The starting design is a helical minibinder, 89 residues long, that lays its second helix across a ferrous iron transporter FeoA-like domain-containing protein from Vagococcus. Every structure and outcome here comes from a model: likely, but never measured.

The target sequence is: MQLTEAVIGQKYYVSELLLTGSSERHLANLGLVAGAPIRVISKKKSGDYIVKVKDSRLAMDDRVVNQIRITSEERQNQVPQTLAEISVGDSVVVDKIVGPKEVKRRLMDMGLTAGTPVVIRKVAPLGDPLELSVRGYELTLRKTEAETIMVKEG

The starting binder is: ETLYERLDRLLQRYKRKAGLSDEEVREAMTQGLNSLWDWYWAGSEGSFDDFLRRPSFQRFMAYLKRILSPRLFRELRRELIRIFRRYAQ

The site combines a target helix, from Arg106 to Met110, with a strand from Tyr137 to Leu141. The binder's Thr30 and Asn34 hydrogen-bond to the strand's backbone, and its Trp37 lies between helix and strand. Near the binder's N-terminus, Leu3 and Tyr4 hydrogen-bond to the target's Asp109. Each mutant is compared with the parent, meaning the best design so far, and replacements are always in the binder.

The first mutant pairs L33M with Y40W in helix 2, and it is predicted to bind the target more tightly. Met33 rests on the target's Met110 and Tyr137, as the leucine did. Trp40 keeps the tyrosine's contact with the target's Arg106, and its larger ring also reaches Met110. Better coverage of that hydrophobic side chain may explain the gain, though neither replacement can be credited alone. Both carry forward.

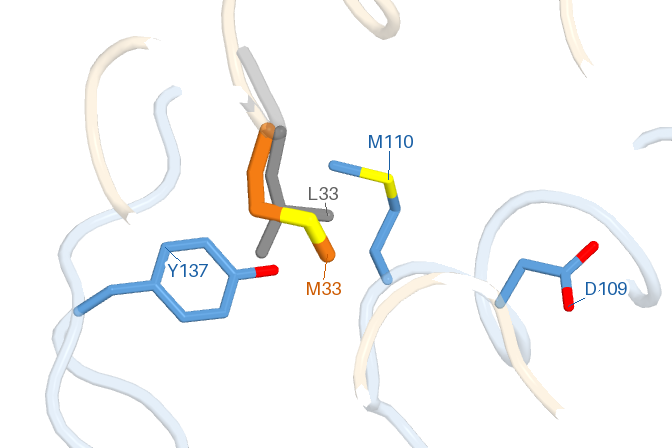
L33M near the target's Asp109, Met110 and Tyr137, with the old side chain in gray, the new one in orange and target residues in blue. Here and below, any dashes link polar atoms that lie close in one sampled model; the text goes by what most predictions agree on, which may be fewer bonds.

Predicted affinity for the W41Q mutant goes up. The tryptophan leaned against the target's Arg142 and Glu145. Glutamine keeps those contacts and adds a hydrogen bond to Glu145, so a small amide seems to suit this charged patch better than a bulky ring. This mutant becomes the parent.

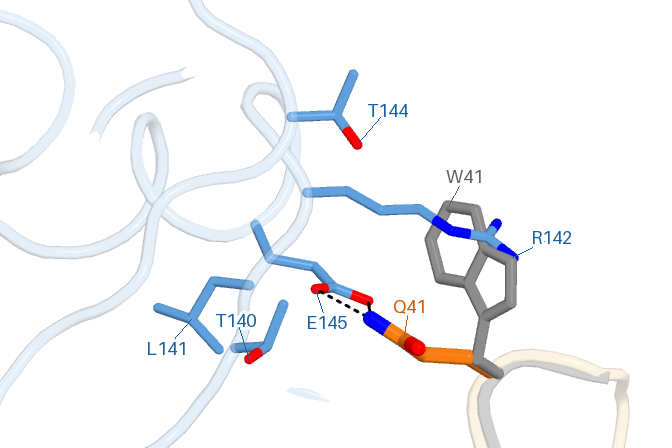
W41Q beside the target's Thr140, Leu141, Arg142, Thr144 and Glu145.

One would expect the L3Y and T30Y double mutant to bind about as tightly as the parent. In helix 1, Tyr3 keeps the bond to the target's Asp109, which uses the binder's backbone. In helix 2, Tyr30 still touches the target's Glu138 but loses threonine's hydrogen bond to its backbone. Small gains and losses elsewhere may cancel out, and the parent stays.

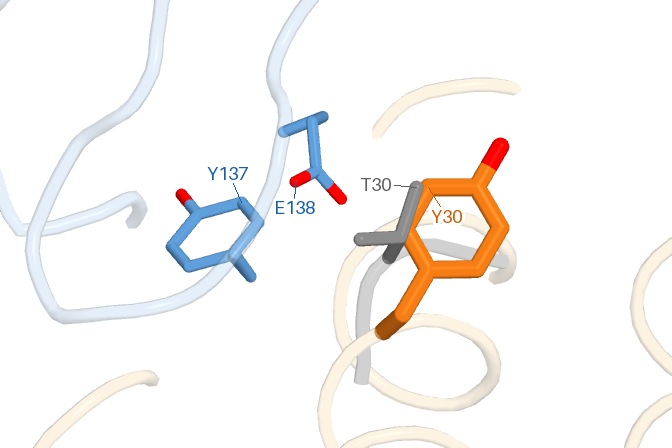
T30Y beside the target's Tyr137 and Glu138.

With M29Q and Q41Y, both in helix 2, the modelled binder holds the target far more loosely. Gln29 still meets the target's Tyr137, but brings a polar group where methionine was hydrophobic. Tyr41 hydrogen-bonds to the target's Arg142 and loses touch with Glu145. Either change could be responsible, and neither is kept.

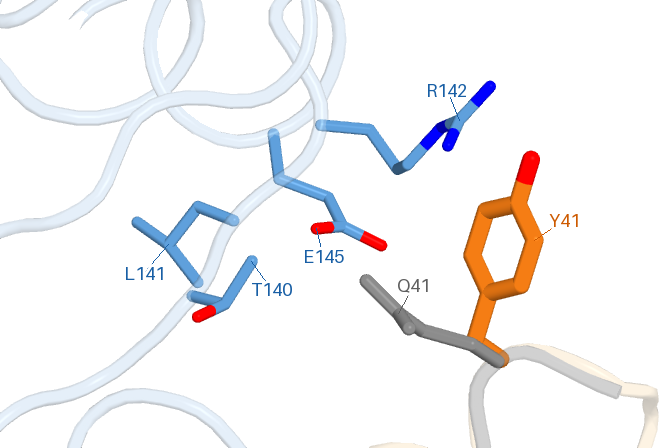
Q41Y beside the target's Thr140, Leu141, Arg142 and Glu145.

Predicted affinity for the R26Y mutant drops sharply. The parent's Arg26, in helix 2, touches the target's Gly136 and lies near the acidic Glu138. With tyrosine there, the model cannot place the binder reliably, so there are no new contacts to interpret.

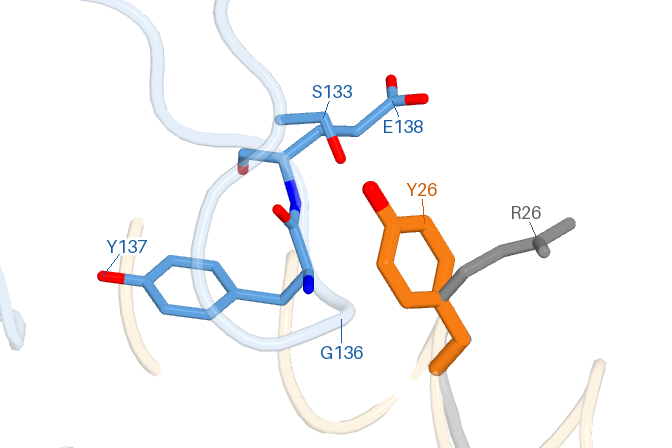
R26Y laid onto the parent's pose, near the target's Ser133, Gly136, Tyr137 and Glu138.

One would expect R26H to bind much more weakly than the parent. Again, no dependable binding arrangement emerges. Histidine is shorter than arginine and mostly uncharged at neutral pH, so it may lack the reach or charge that this spot favors.

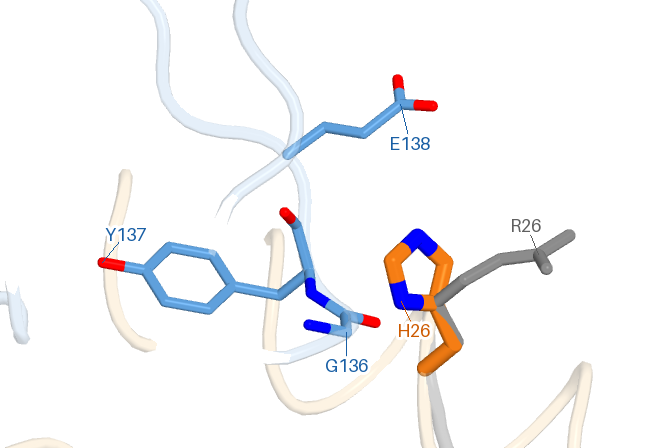
R26H laid onto the parent's pose, near the target's Gly136, Tyr137 and Glu138.

As for Y4D combined with Q41Y, the prediction is much looser binding. Asp4 keeps the backbone bond to the target's Asp109 and forms a salt bridge with Arg135, but gives up the ring's contact with Tyr137 and the hydrogen bond to Arg135's backbone. Tyr41 again trades the bond to the target's Glu145 for one to Arg142. Appearing in both of these poor pairings makes Q41Y a suspect, though it is not tested alone.

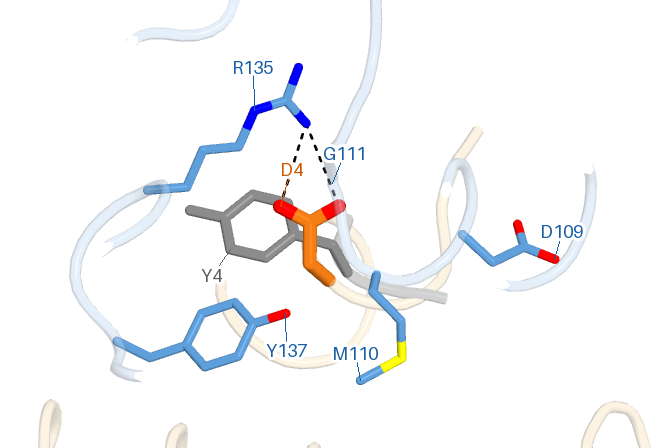
Y4D among the target's Asp109, Met110, Gly111, Arg135 and Tyr137.

Predicted affinity for the R26L mutant falls steeply. Leucine only grazes the target's Gly136, and farther away the binder's Leu3 loses its bond to Asp109 while its Asn34 slips off Leu139. Tyrosine, histidine and leucine all remove a long, positive side chain near the target's Glu138, which suggests that Arg26 helps seat the binder. It stays.

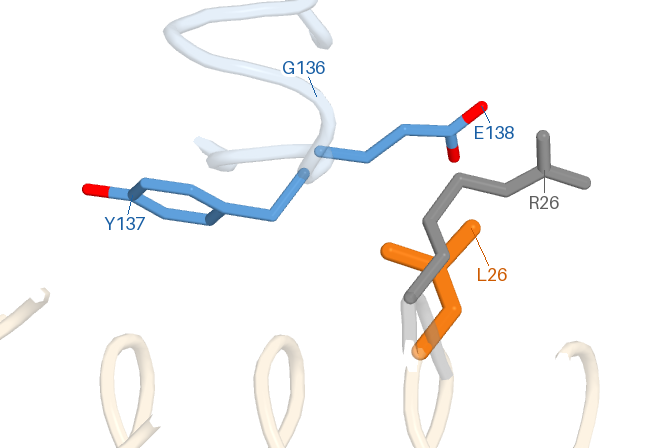
R26L near the target's Gly136, Tyr137 and Glu138.

One would expect W37M, in the middle of the interface, to bind more tightly than the parent. Tryptophan touched the target's Arg106, Leu107, Met110, Leu139, Leu141 and Glu145, and hydrogen-bonded to Glu145 and the backbone of Thr140. Methionine touches only Met110 and Leu139, while the binder's Gln41 takes over the bond to Thr140. Losing contacts does not explain a gain, but a slimmer, flexible side chain may let the helix settle more comfortably. This is the new parent.

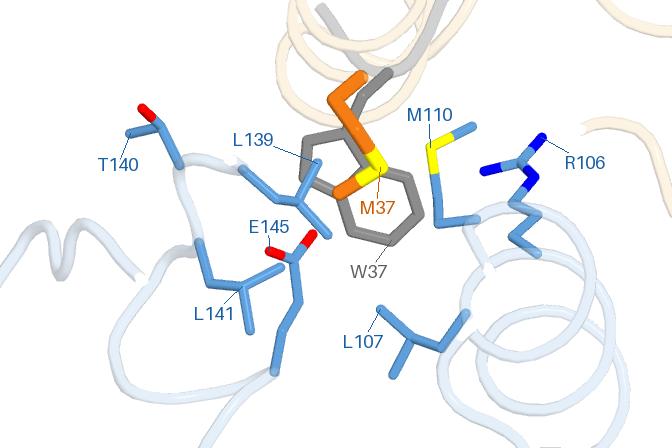
W37M among the target's Arg106, Leu107, Met110, Leu139, Thr140, Leu141 and Glu145.

Turning to L36Y in helix 2, the mutant is predicted to bind far more loosely. Leu36 hardly reaches the target's Met110, and with tyrosine the model finds no trustworthy fit. The contacts leave this unexplained, though a larger ring might disturb the binder's own packing. Leucine stays.

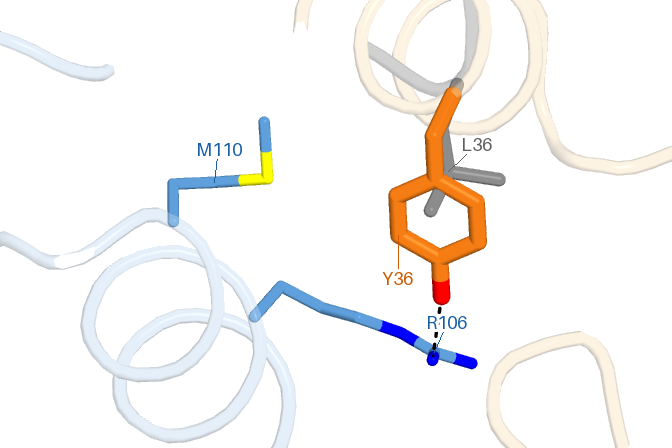
L36Y near the target's Arg106 and Met110.

Predicted affinity for the Q41K mutant goes down. Lysine keeps the bond to the backbone of the target's Thr140 and touches Leu141 and Arg142, but it loses Glu145 despite their opposite charges. Like tryptophan and tyrosine here, it lacks glutamine's hydrogen bond to Glu145, a plausible common weakness. Glutamine is retained.

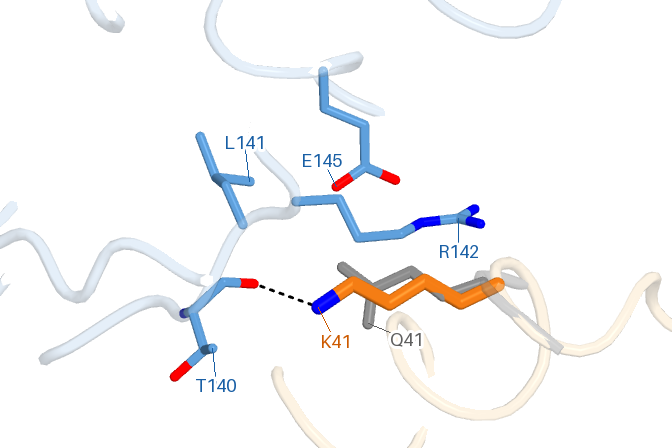
Q41K beside the target's Thr140, Leu141, Arg142 and Glu145.

One would expect L3R together with M33L to bind much more weakly than the parent. Arg3 touches the target's Asp109 without forming a salt bridge, and the backbone hydrogen bond there is lost. Leu33 meets the same target residues as methionine, Met110 and Tyr137. The result is consistent with a preference for Met33, but the arginine could equally be the cause. Both are dropped.

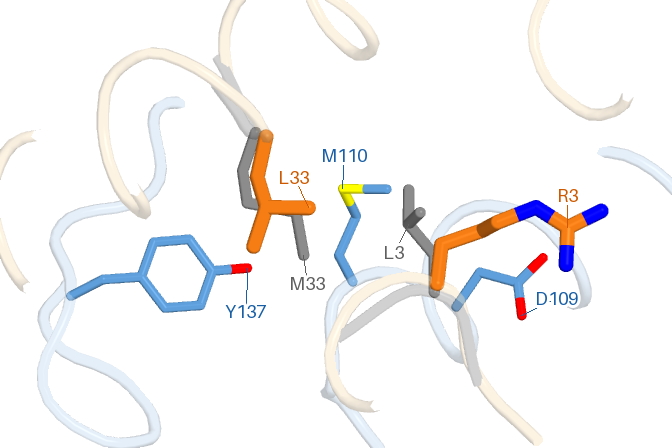
M33L and L3R near the target's Asp109, Met110 and Tyr137.

With T2R in the N-terminal loop and W40E in helix 2, the modelled grip on the target loosens. Arg2 turns threonine's simple contact with the target's Asp109 into a salt bridge, and Glu40 forms one with Arg106. However, position 40 no longer covers the target's Met110, and the binder's Leu3 and Tyr4 lose their bonds to Asp109 and Arg135, respectively. The charge pairs apparently do not repay those losses, so the parent stands.

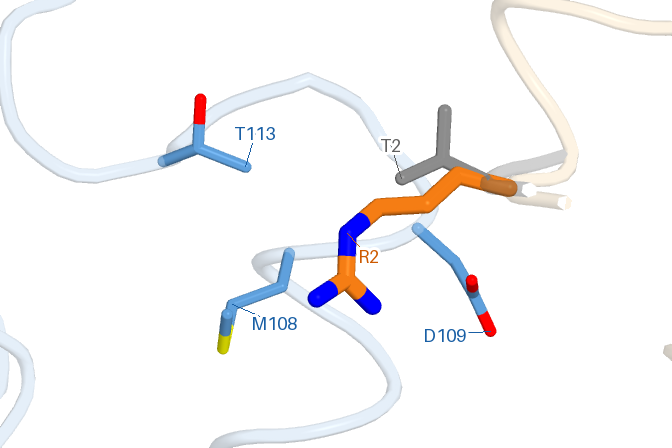
T2R near the target's Met108, Asp109 and Thr113.

Predicted affinity for the E1P mutant stays about the same. The terminal glutamate only brushed the target's Asp109, and proline makes no lasting contact, so this position probably contributes little. The replacement is not kept.

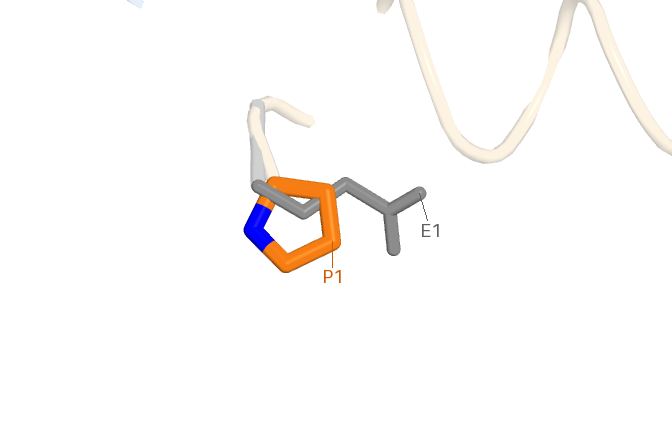
E1P, with no target residue close enough to be drawn.

One would expect Y4R to bind more weakly than the parent. Arginine keeps the backbone bond to the target's Asp109 and still touches Arg135 and Tyr137. But it loses the hydrogen bond to Arg135's backbone and puts a positive charge beside that residue's own. Repulsion may contribute, although the oppositely charged aspartate also lost this bond, which points to the value of tyrosine itself. Tyr4 stays.

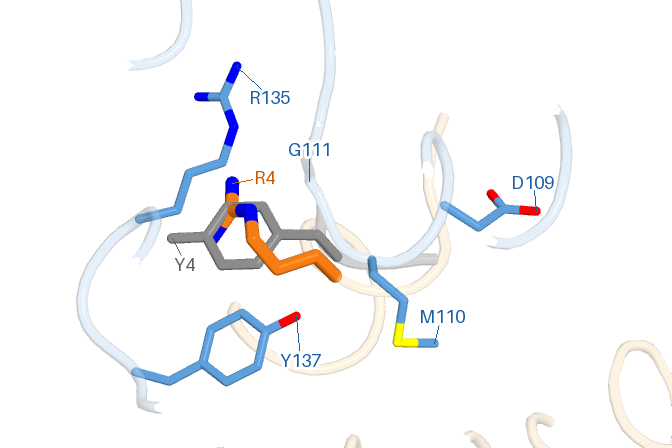
Y4R among the target's Asp109, Met110, Gly111, Arg135 and Tyr137.

As for S44M, in the loop after helix 2, the mutant is predicted to bind much like the parent. Serine hydrogen-bonds to the target's Arg106, while methionine scarcely touches it. That peripheral bond seems dispensable, but the replacement offers no advantage and is not kept.

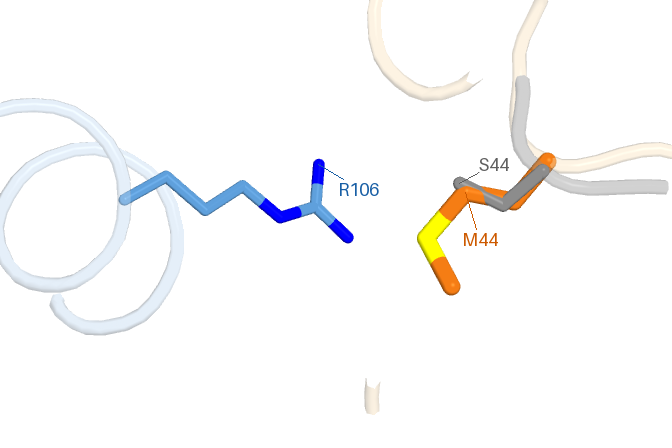
S44M beside the target's Arg106.

The best design carries L33M, W37M, Y40W and W41Q. It is predicted to bind far better than the starting design, with a confidently modelled interface in which the binder's Arg26 forms a salt bridge with the target's Glu138.

Its sequence is: ETLYERLDRLLQRYKRKAGLSDEEVREAMTQGMNSLMDWWQAGSEGSFDDFLRRPSFQRFMAYLKRILSPRLFRELRRELIRIFRRYAQ

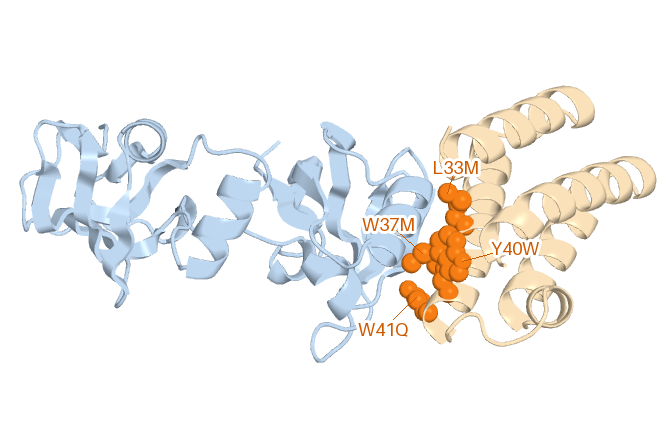
The final complex, with the target in pale blue, the binder in pale orange and the side chains that differ from the start as orange spheres.

For this target, the predictions favor a helix that covers Met110, Tyr137 and Leu139 with hydrophobic side chains. Flexible methionine suits binder position 37, while Met33 and Trp40 are favored as a pair. Around them, the best design holds the target's strand with hydrogen bonds from Thr30, Asn34 and Gln41. The preferred anchors are arginine at 26 near the target's Glu138, glutamine at 41 bridging Thr140 and Glu145, and tyrosine at 4 against Arg135 and Tyr137, with the neighboring binder backbone bonded to Asp109.

Binder positions 1 and 44 look tolerant. The predictions argue against replacing Arg26, putting tyrosine at 36, using rings or lysine at 41, and giving up packing or backbone hydrogen bonds for a new salt bridge.